# Nanobody variants against an HPt domain-containing protein

The target was an HPt domain-containing protein from Bacteroidota.

Target sequence: MMTETPNLNYIKEIAGGNEEFEQKFLSIILVEFPKEKMEYANFLADKDYLEAAKVVHKIKHKLGILSLTNAYKLAVRYEEELKYGNTQLQTAFDAVLGTVEEFIKDIHQ

Starting nanobody, numbered sequentially rather than by an antibody scheme: QVQLQESGGGLVQPGGSLRLSCAASGFPVDEYVIGWVRQAPGEGREWVSAIFPYGGSTYYADSVKGRFTIARDNVKNTLYLLMDSLKSDDTAVYYCARVILVFERSEGSFLYWGQGTQVTVSS

This is the structural model for those sequences.
């Protein structure tokens, strides 16, 4: 299985050639993702796993929009396990967040 | 089952107003990107407006900004499009559309669609 990378292909399909919609969709991700990453980290540090799971729920929707099918599946599992206080997937999920963060920095250039 | 049912279309004079409704079932309306796509005779489909999950950020096509308002009612699980100052160029079939998440896909579709409701602006 090849490593997937974030991209705009799914957003482009949703937009159906409408560049205004595509750019708005992207701009919302660029604003919301850093805030959600910070919220997630704060809740996790406080061991507030139920609230962390709620933020993971929001983040996983963005993973799906960025064409990250396997990362989405990981986030689904992680969200559920957090509800039981299980953080075994934290390292893998944090790696996904780093990948998205780097993608976002590249887009700003 | 995801279902979207539009209503509220009709014939109206230029300058008039209409409210479109989209009754959603099978999913919470505030957890997905959902909005309105229209198709005029002989034209392609155009995103008119959309509302984004949770925080409710909105998109409006330039052609409708200041005249149309998208809203959702989480209790009724319903999406609305309030259309004011209607013009003949707004004549189209209006579809309620929800983005399909990558996990939900089992086919080549990217959106769930309603059946559409006709809006006709004519003097």
């Amino acid at each position: 299985m090849m490593t997937e990378t974030p991209n705009l292909n799914y957003i482009k399909e949703i937009a159906g050639g409408n560049e205004e919609f595509e750019q708005k969709f992207l701009s919302i991700i660029l604003v919301e993702f850093p805030k959600e990453k910070m919220e997630y980290a704060n809740f996790l540090a406080d061991k507030d796993y139920l609230e962390a799971a709620k933020v993971v729920h929001k983040i996983k929707h963005k993973l799906g929009i960025l064409s990250l099918t396997n990362a989405y599946k990981l986030a689904v599992r992680y969200e559920e396990e957090l509800k039981y206080g299980n953080t075994q997937l934290q390292t893998a999920f944090d790696a996904v967040l780093g990948t998205v963060e780097e993608f976002i920095k590249d887009i700003h250039q | 089952q995801v279902q979207l049912q539009e209503s509220g279309g009709g014939l109206v004079q230029p300058g008039g107003s209409l409210r479109l409704s989209c009754a959603a079932s099978g999913f919470p309306v505030d957890e997905y990107v959902i909005g309105w796509v229209r198709q005029a005779p002989g034209e392609g489909r155009e995103w008119v407006s959309a509302i984004f999950p949770y925080g409710g950020s909105t998109y409006y096509a330039d052609s409708v900004k200041g005249r149309f308002t998208i809203a959702r009612d989480n209790v009724k699980n319903t999406l609305y499009l309030l259309m004011d100052s209607l013009k003949s160029d707004d004549t189209a079939v209006y579809y309620c559309a929800r983005v399909i998440l990558v996990f939900e896909r089992s086919e080549g579709s990217f959106l769930y669609w309603g059946q559409g409701t006709q809006v006709t602006v004519s003097s």

Every structure and binding effect described here was computed, not measured.

## CDR2 and the target's F21, F25 and I28

Trial 1 made the mutation F52Y in the binder's CDR2, where phenylalanine lay against target F25 and I28. The binder's predicted affinity fell, and the starting design remained the running best. Tyrosine kept both contacts, so the cost may have come from placing a hydroxyl in nonpolar surroundings.

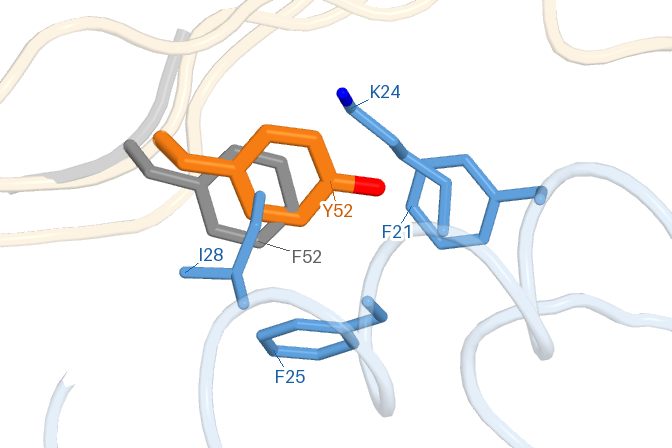
F52Y beside target F21, K24, F25 and I28, with the old side chain gray, the new one orange and target residues blue. Dashes in these pictures mark polar contacts in a single prediction; only those that persist from model to model count as bonds in the text.

Trial 2 combined F52K, T58R and Y59N. Alongside F52's nonpolar contacts, T58 grazed target K24, while Y59 hydrogen-bonded to target E20 and lay against E20, F21 and K24. Put simply, this binder was predicted to stick far less tightly, and it was dropped. It could not be placed reliably on the target. Losing two aromatic rings was a plausible cause, although no single mutation could be blamed.

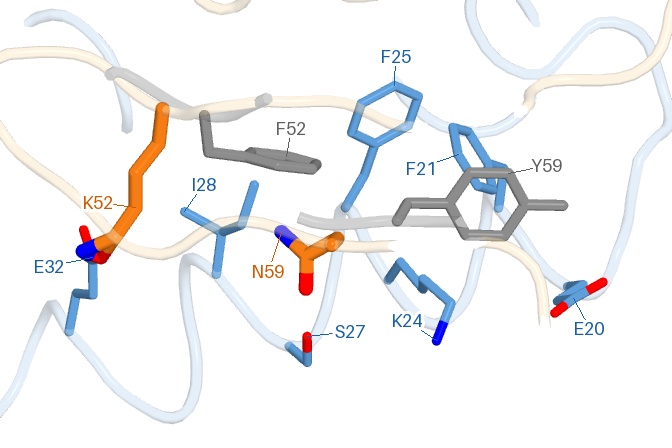
Y59N and F52K near target E20, F21, K24, F25 and I28.

## CDR3 and the target's Y10, E13 and I14

Trial 3 joined G55D in CDR2 with F103R and F110H in CDR3. G55 had no lasting contact, F103 touched target Y72, and F110 rested on target Y10 and E13. Relative to the running best, the variant was a better binder in the prediction, and all three mutations were carried forward.

R103 lay against target Y10 and formed a salt bridge with E13, while H110 kept the old packing and added a hydrogen bond to E13. These gains may have outweighed D55's closeness to the like-charged target E32 and the loss of contacts from binder Y54, V102 and R105 to target H57, G64 and Y10, respectively. The individual contributions were not separated.

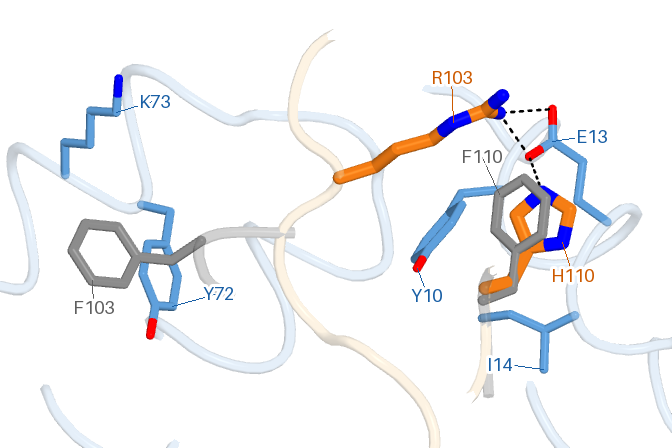
F110H and F103R with target Y10, E13, I14, Y72 and K73.

Trial 4 introduced V99K at a CDR3 valine that sat against target I14. Predicted binding dropped sharply, so valine stayed. No dependable bound structure emerged, but a long, charged side chain probably suited this hydrophobic contact poorly.

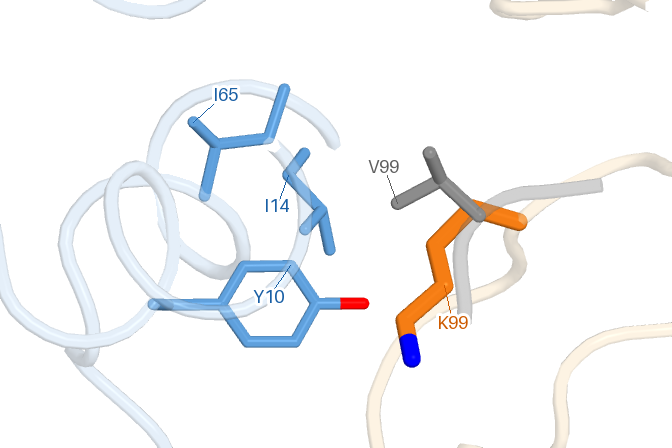
V99K near target Y10, I14 and I65.

Trial 5 tested H110K, replacing the histidine that touched target Y10 and hydrogen-bonded to E13. With lysine included, the binder was expected to underperform the running best, and histidine was retained. Lysine reached both target residues but made no hydrogen bond. Despite its complementary charge, a flexible chain may have fitted this surface less well than a compact ring.

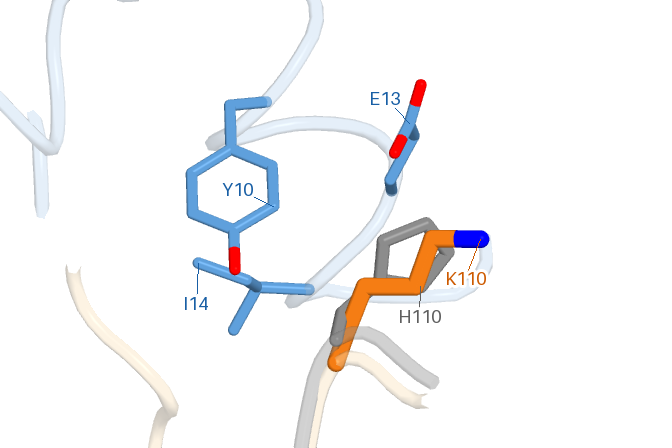
H110K beside target Y10, E13 and I14.

## Contacts around the target's H57, H61 and Y72

Trial 6 made E31N in CDR1. The glutamate hydrogen-bonded to target H57 and, through its backbone, to H61. As a result of the mutation, predicted affinity was lost, and the variant was set aside. Only the backbone bond survived, suggesting that a neutral amide was a poorer partner for H57 than a carboxylate.

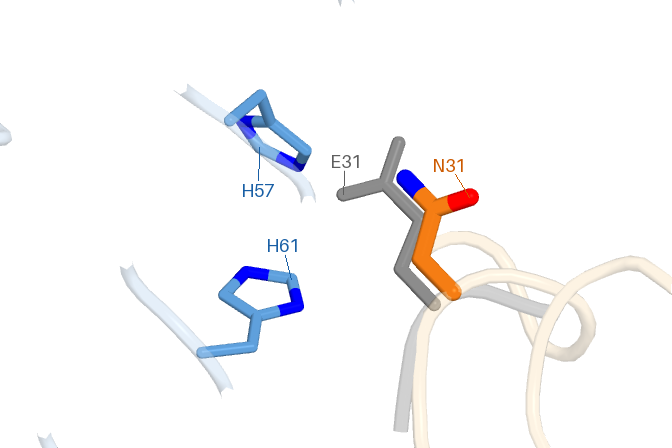
E31N beside target H57 and H61.

Trial 7 placed V102Y in CDR3, where valine touched target T69 and Y72. Computed affinity held about steady, and valine was kept. Tyrosine met the same two residues. Elsewhere, binder E104 gained a salt bridge with target K73 while binder E31 lost its backbone bond to target H61, changes that may have offset each other.

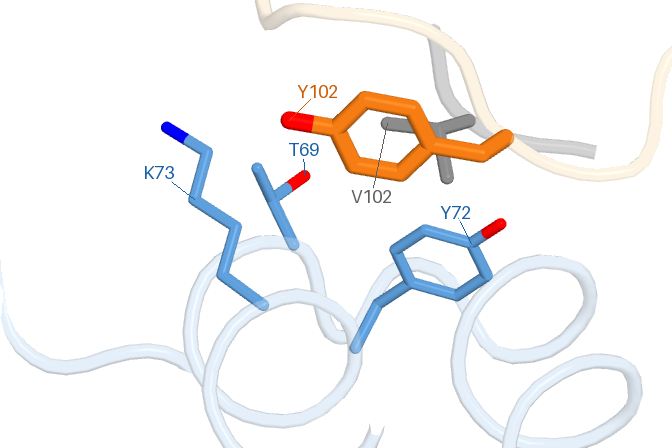
V102Y with target T69, Y72 and K73.

Trial 8 used E31Y to replace the glutamate bonded to target H57 and H61. In short, the modelled binder stuck less tightly, and the mutation was discarded. Tyrosine only brushed the two histidines, so aromatic bulk apparently could not stand in for the hydrogen bonds.

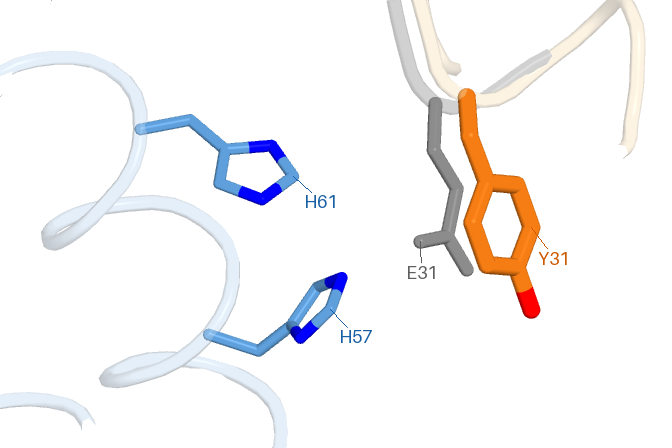
E31Y beside target H57 and H61.

## The CDR1 and CDR2 surface

Trial 9 introduced S57Y at a CDR2 serine that touched target I28. The result was predicted to be roughly equivalent to the running best and was not adopted. Tyrosine reached target E32 as well as I28, and binder Y59 and D62 gained contacts with target E20, while binder F52 lost its contact with target K24. The extra surface seemed to bring little net benefit.

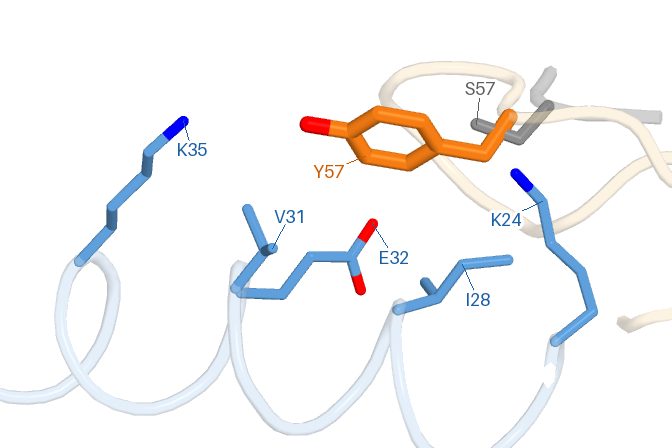
S57Y near target K24, I28, V31, E32 and K35.

Trial 10 made V33L in CDR1, enlarging a valine that rested on target F25. Given this mutation, computed binding dropped steeply, and valine remained. Leucine touched both F21 and F25 of the target, and binder Y54 regained its hydrogen bond to target H57. These contacts did not explain the loss, although leucine may have crowded a space suited to valine.

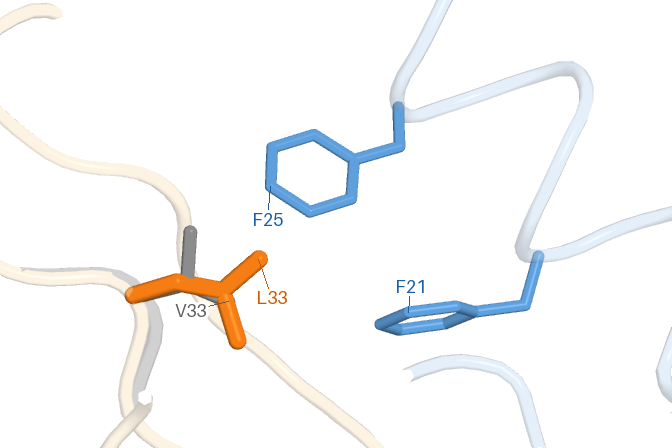
V33L beside target F21 and F25.

Trial 11 tested E31D, shortening the acidic residue bonded to target H57 and H61 by one methylene group. With aspartate in place, the binder was expected to outbind the running best, and it took over that role. D31 preserved both hydrogen bonds and also packed against H57. Since the similarly sized asparagine had fared worse, the likely advantage was a negative charge held on a short side chain.

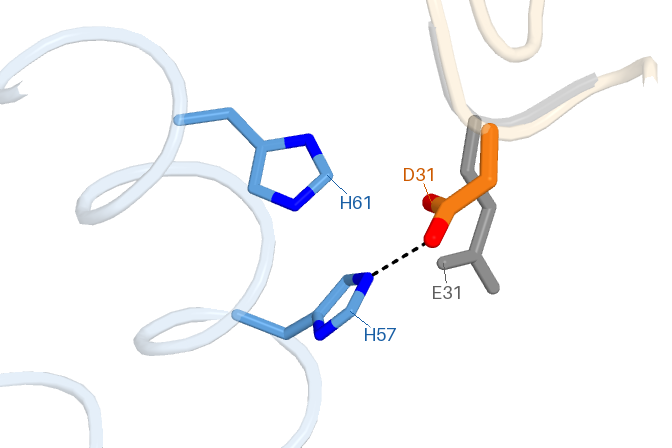
E31D beside target H57 and H61.

Trial 12 removed a CDR2 hydroxyl through Y59F. In the running best, this tyrosine hydrogen-bonded to target N18 and lay against E20 and F21. Predicted affinity was neither clearly gained nor lost, so tyrosine stayed. Phenylalanine touched all three residues without the hydrogen bond, implying that the ring mattered more than its hydroxyl.

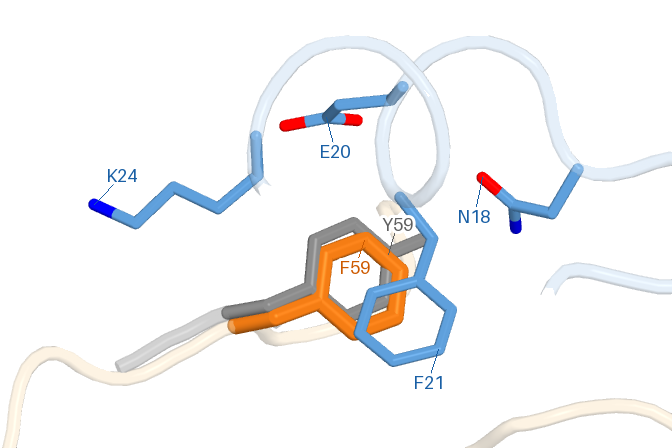
Y59F with target N18, E20, F21 and K24.

Trial 13 combined D55P, Y59V and I100M. D55 sat near target E32, Y59 met target N18, E20 and F21, and the backbone of I100 in CDR3 bonded to target Y10. With these mutations, modelled affinity fell, and none was kept.

The binder shifted on the target. V59 touched target F21, K24 and I28, while P55 and M100 only grazed target K58 and Y10, respectively. Binder W47 and A50 gained contact with target F25 as V33 lost it, binder A50 and F52 left target F21, and binder S57 bonded to target E32. The rearranged packing or the missing backbone bond could have been responsible, but the mutations were not tested separately.

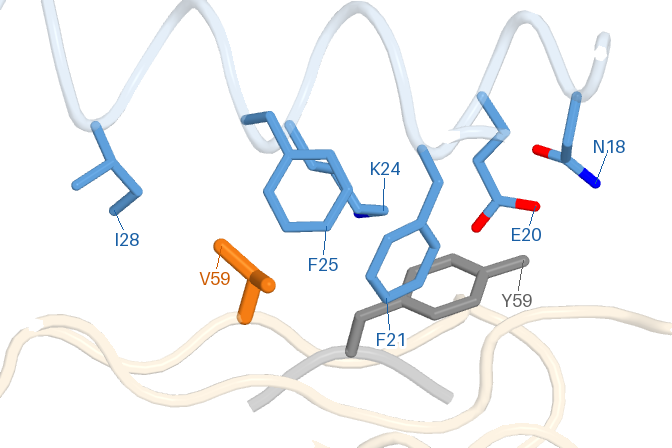
Y59V near target N18, E20, F21, K24, F25 and I28.

Trial 14 made Y54N at a CDR2 tyrosine that leaned on target K58. Put simply, the binder was predicted to stick much as before, and the running best stood. Asparagine hydrogen-bonded to target E32 instead, apparently exchanging one interaction for another of similar worth.

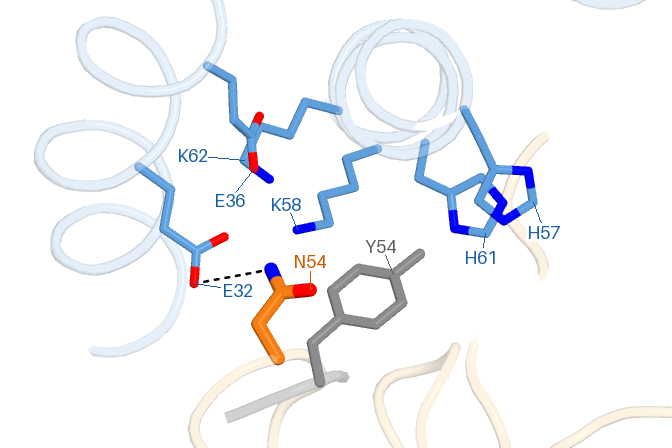
Y54N near target E32, H57, K58 and H61.

## CDR3 beside the target's E13

Trial 15 introduced H110P. The histidine at this stage lay against target Y10, E13 and I14 and hydrogen-bonded to the backbone of E13. Compared with the running best, the variant was a better predicted binder, and proline was carried forward. It touched the same three residues without the hydrogen bond. Its compact ring may have preserved the packing while stiffening the loop, consistent with the poorer result for lysine.

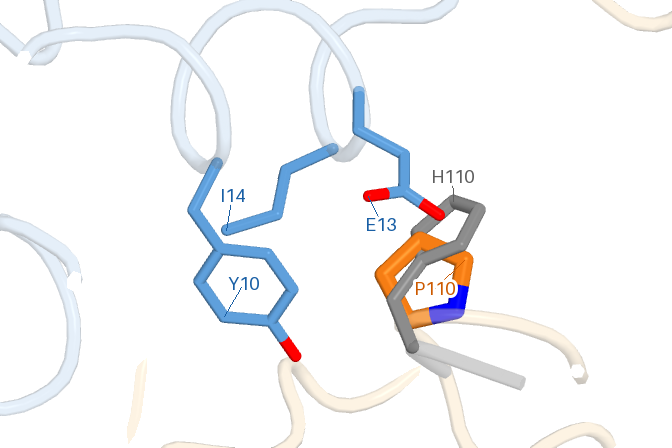
H110P beside target Y10, E13 and I14.

Trial 16 tested G108S at a CDR3 glycine that only skimmed target E13. Predicted binding stayed about level, and glycine was retained. Serine made no persistent contact with the target, which probably explained its lack of effect.

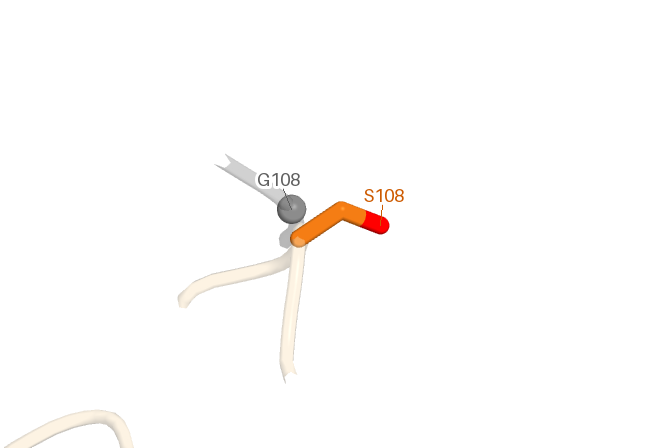
G108S, with no target residue close enough to be drawn.

## The interface as a whole

The best design overall came from trial 15. It differed from the start by E31D, G55D, F103R and F110P, and was predicted to bind far better, with a confidently modelled interface.

Final sequence: QVQLQESGGGLVQPGGSLRLSCAASGFPVDDYVIGWVRQAPGEGREWVSAIFPYDGSTYYADSVKGRFTIARDNVKNTLYLLMDSLKSDDTAVYYCARVILVRERSEGSPLYWGQGTQVTVSS

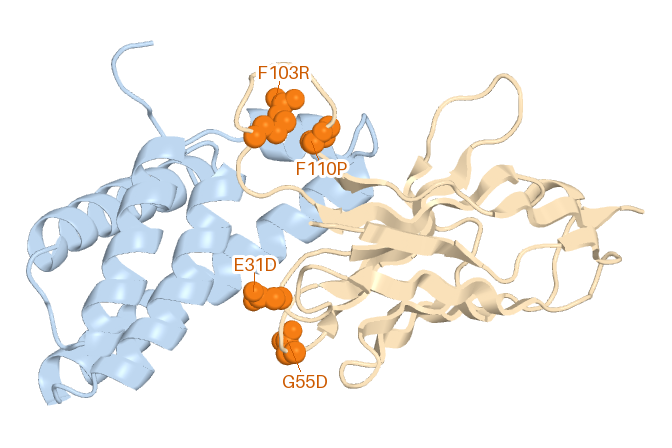
The final complex, with the target pale blue, the binder pale orange and the side chains that differ from the start as orange spheres.

The predictions favored a closely fitted hydrophobic center, with binder V33, W47, A50, F52 and Y59 covering the target's F21, F25 and I28 patch. Valine suited position 33, phenylalanine suited 52, and either tyrosine or phenylalanine served at 59. In CDR3, V99 met target I14, the I100 backbone bonded to target Y10, and L101 and V102 extended the packing across target H61, I65, T69 and Y72.

Around that center, they favored a short acidic side chain at binder position 31 facing target H57, and proline at 110 against target Y10, E13 and I14. Arginine at 103 paired with target E13, although its support came only from a combined trial. Binder positions 54, 57, 102 and 108 tolerated the replacements tried without benefiting.

The predictions argued against leucine at 33, an added hydroxyl at 52, lysine at 99 or 110, and giving up the acid at 31, as well as both combinations that removed the aromatic ring at 59.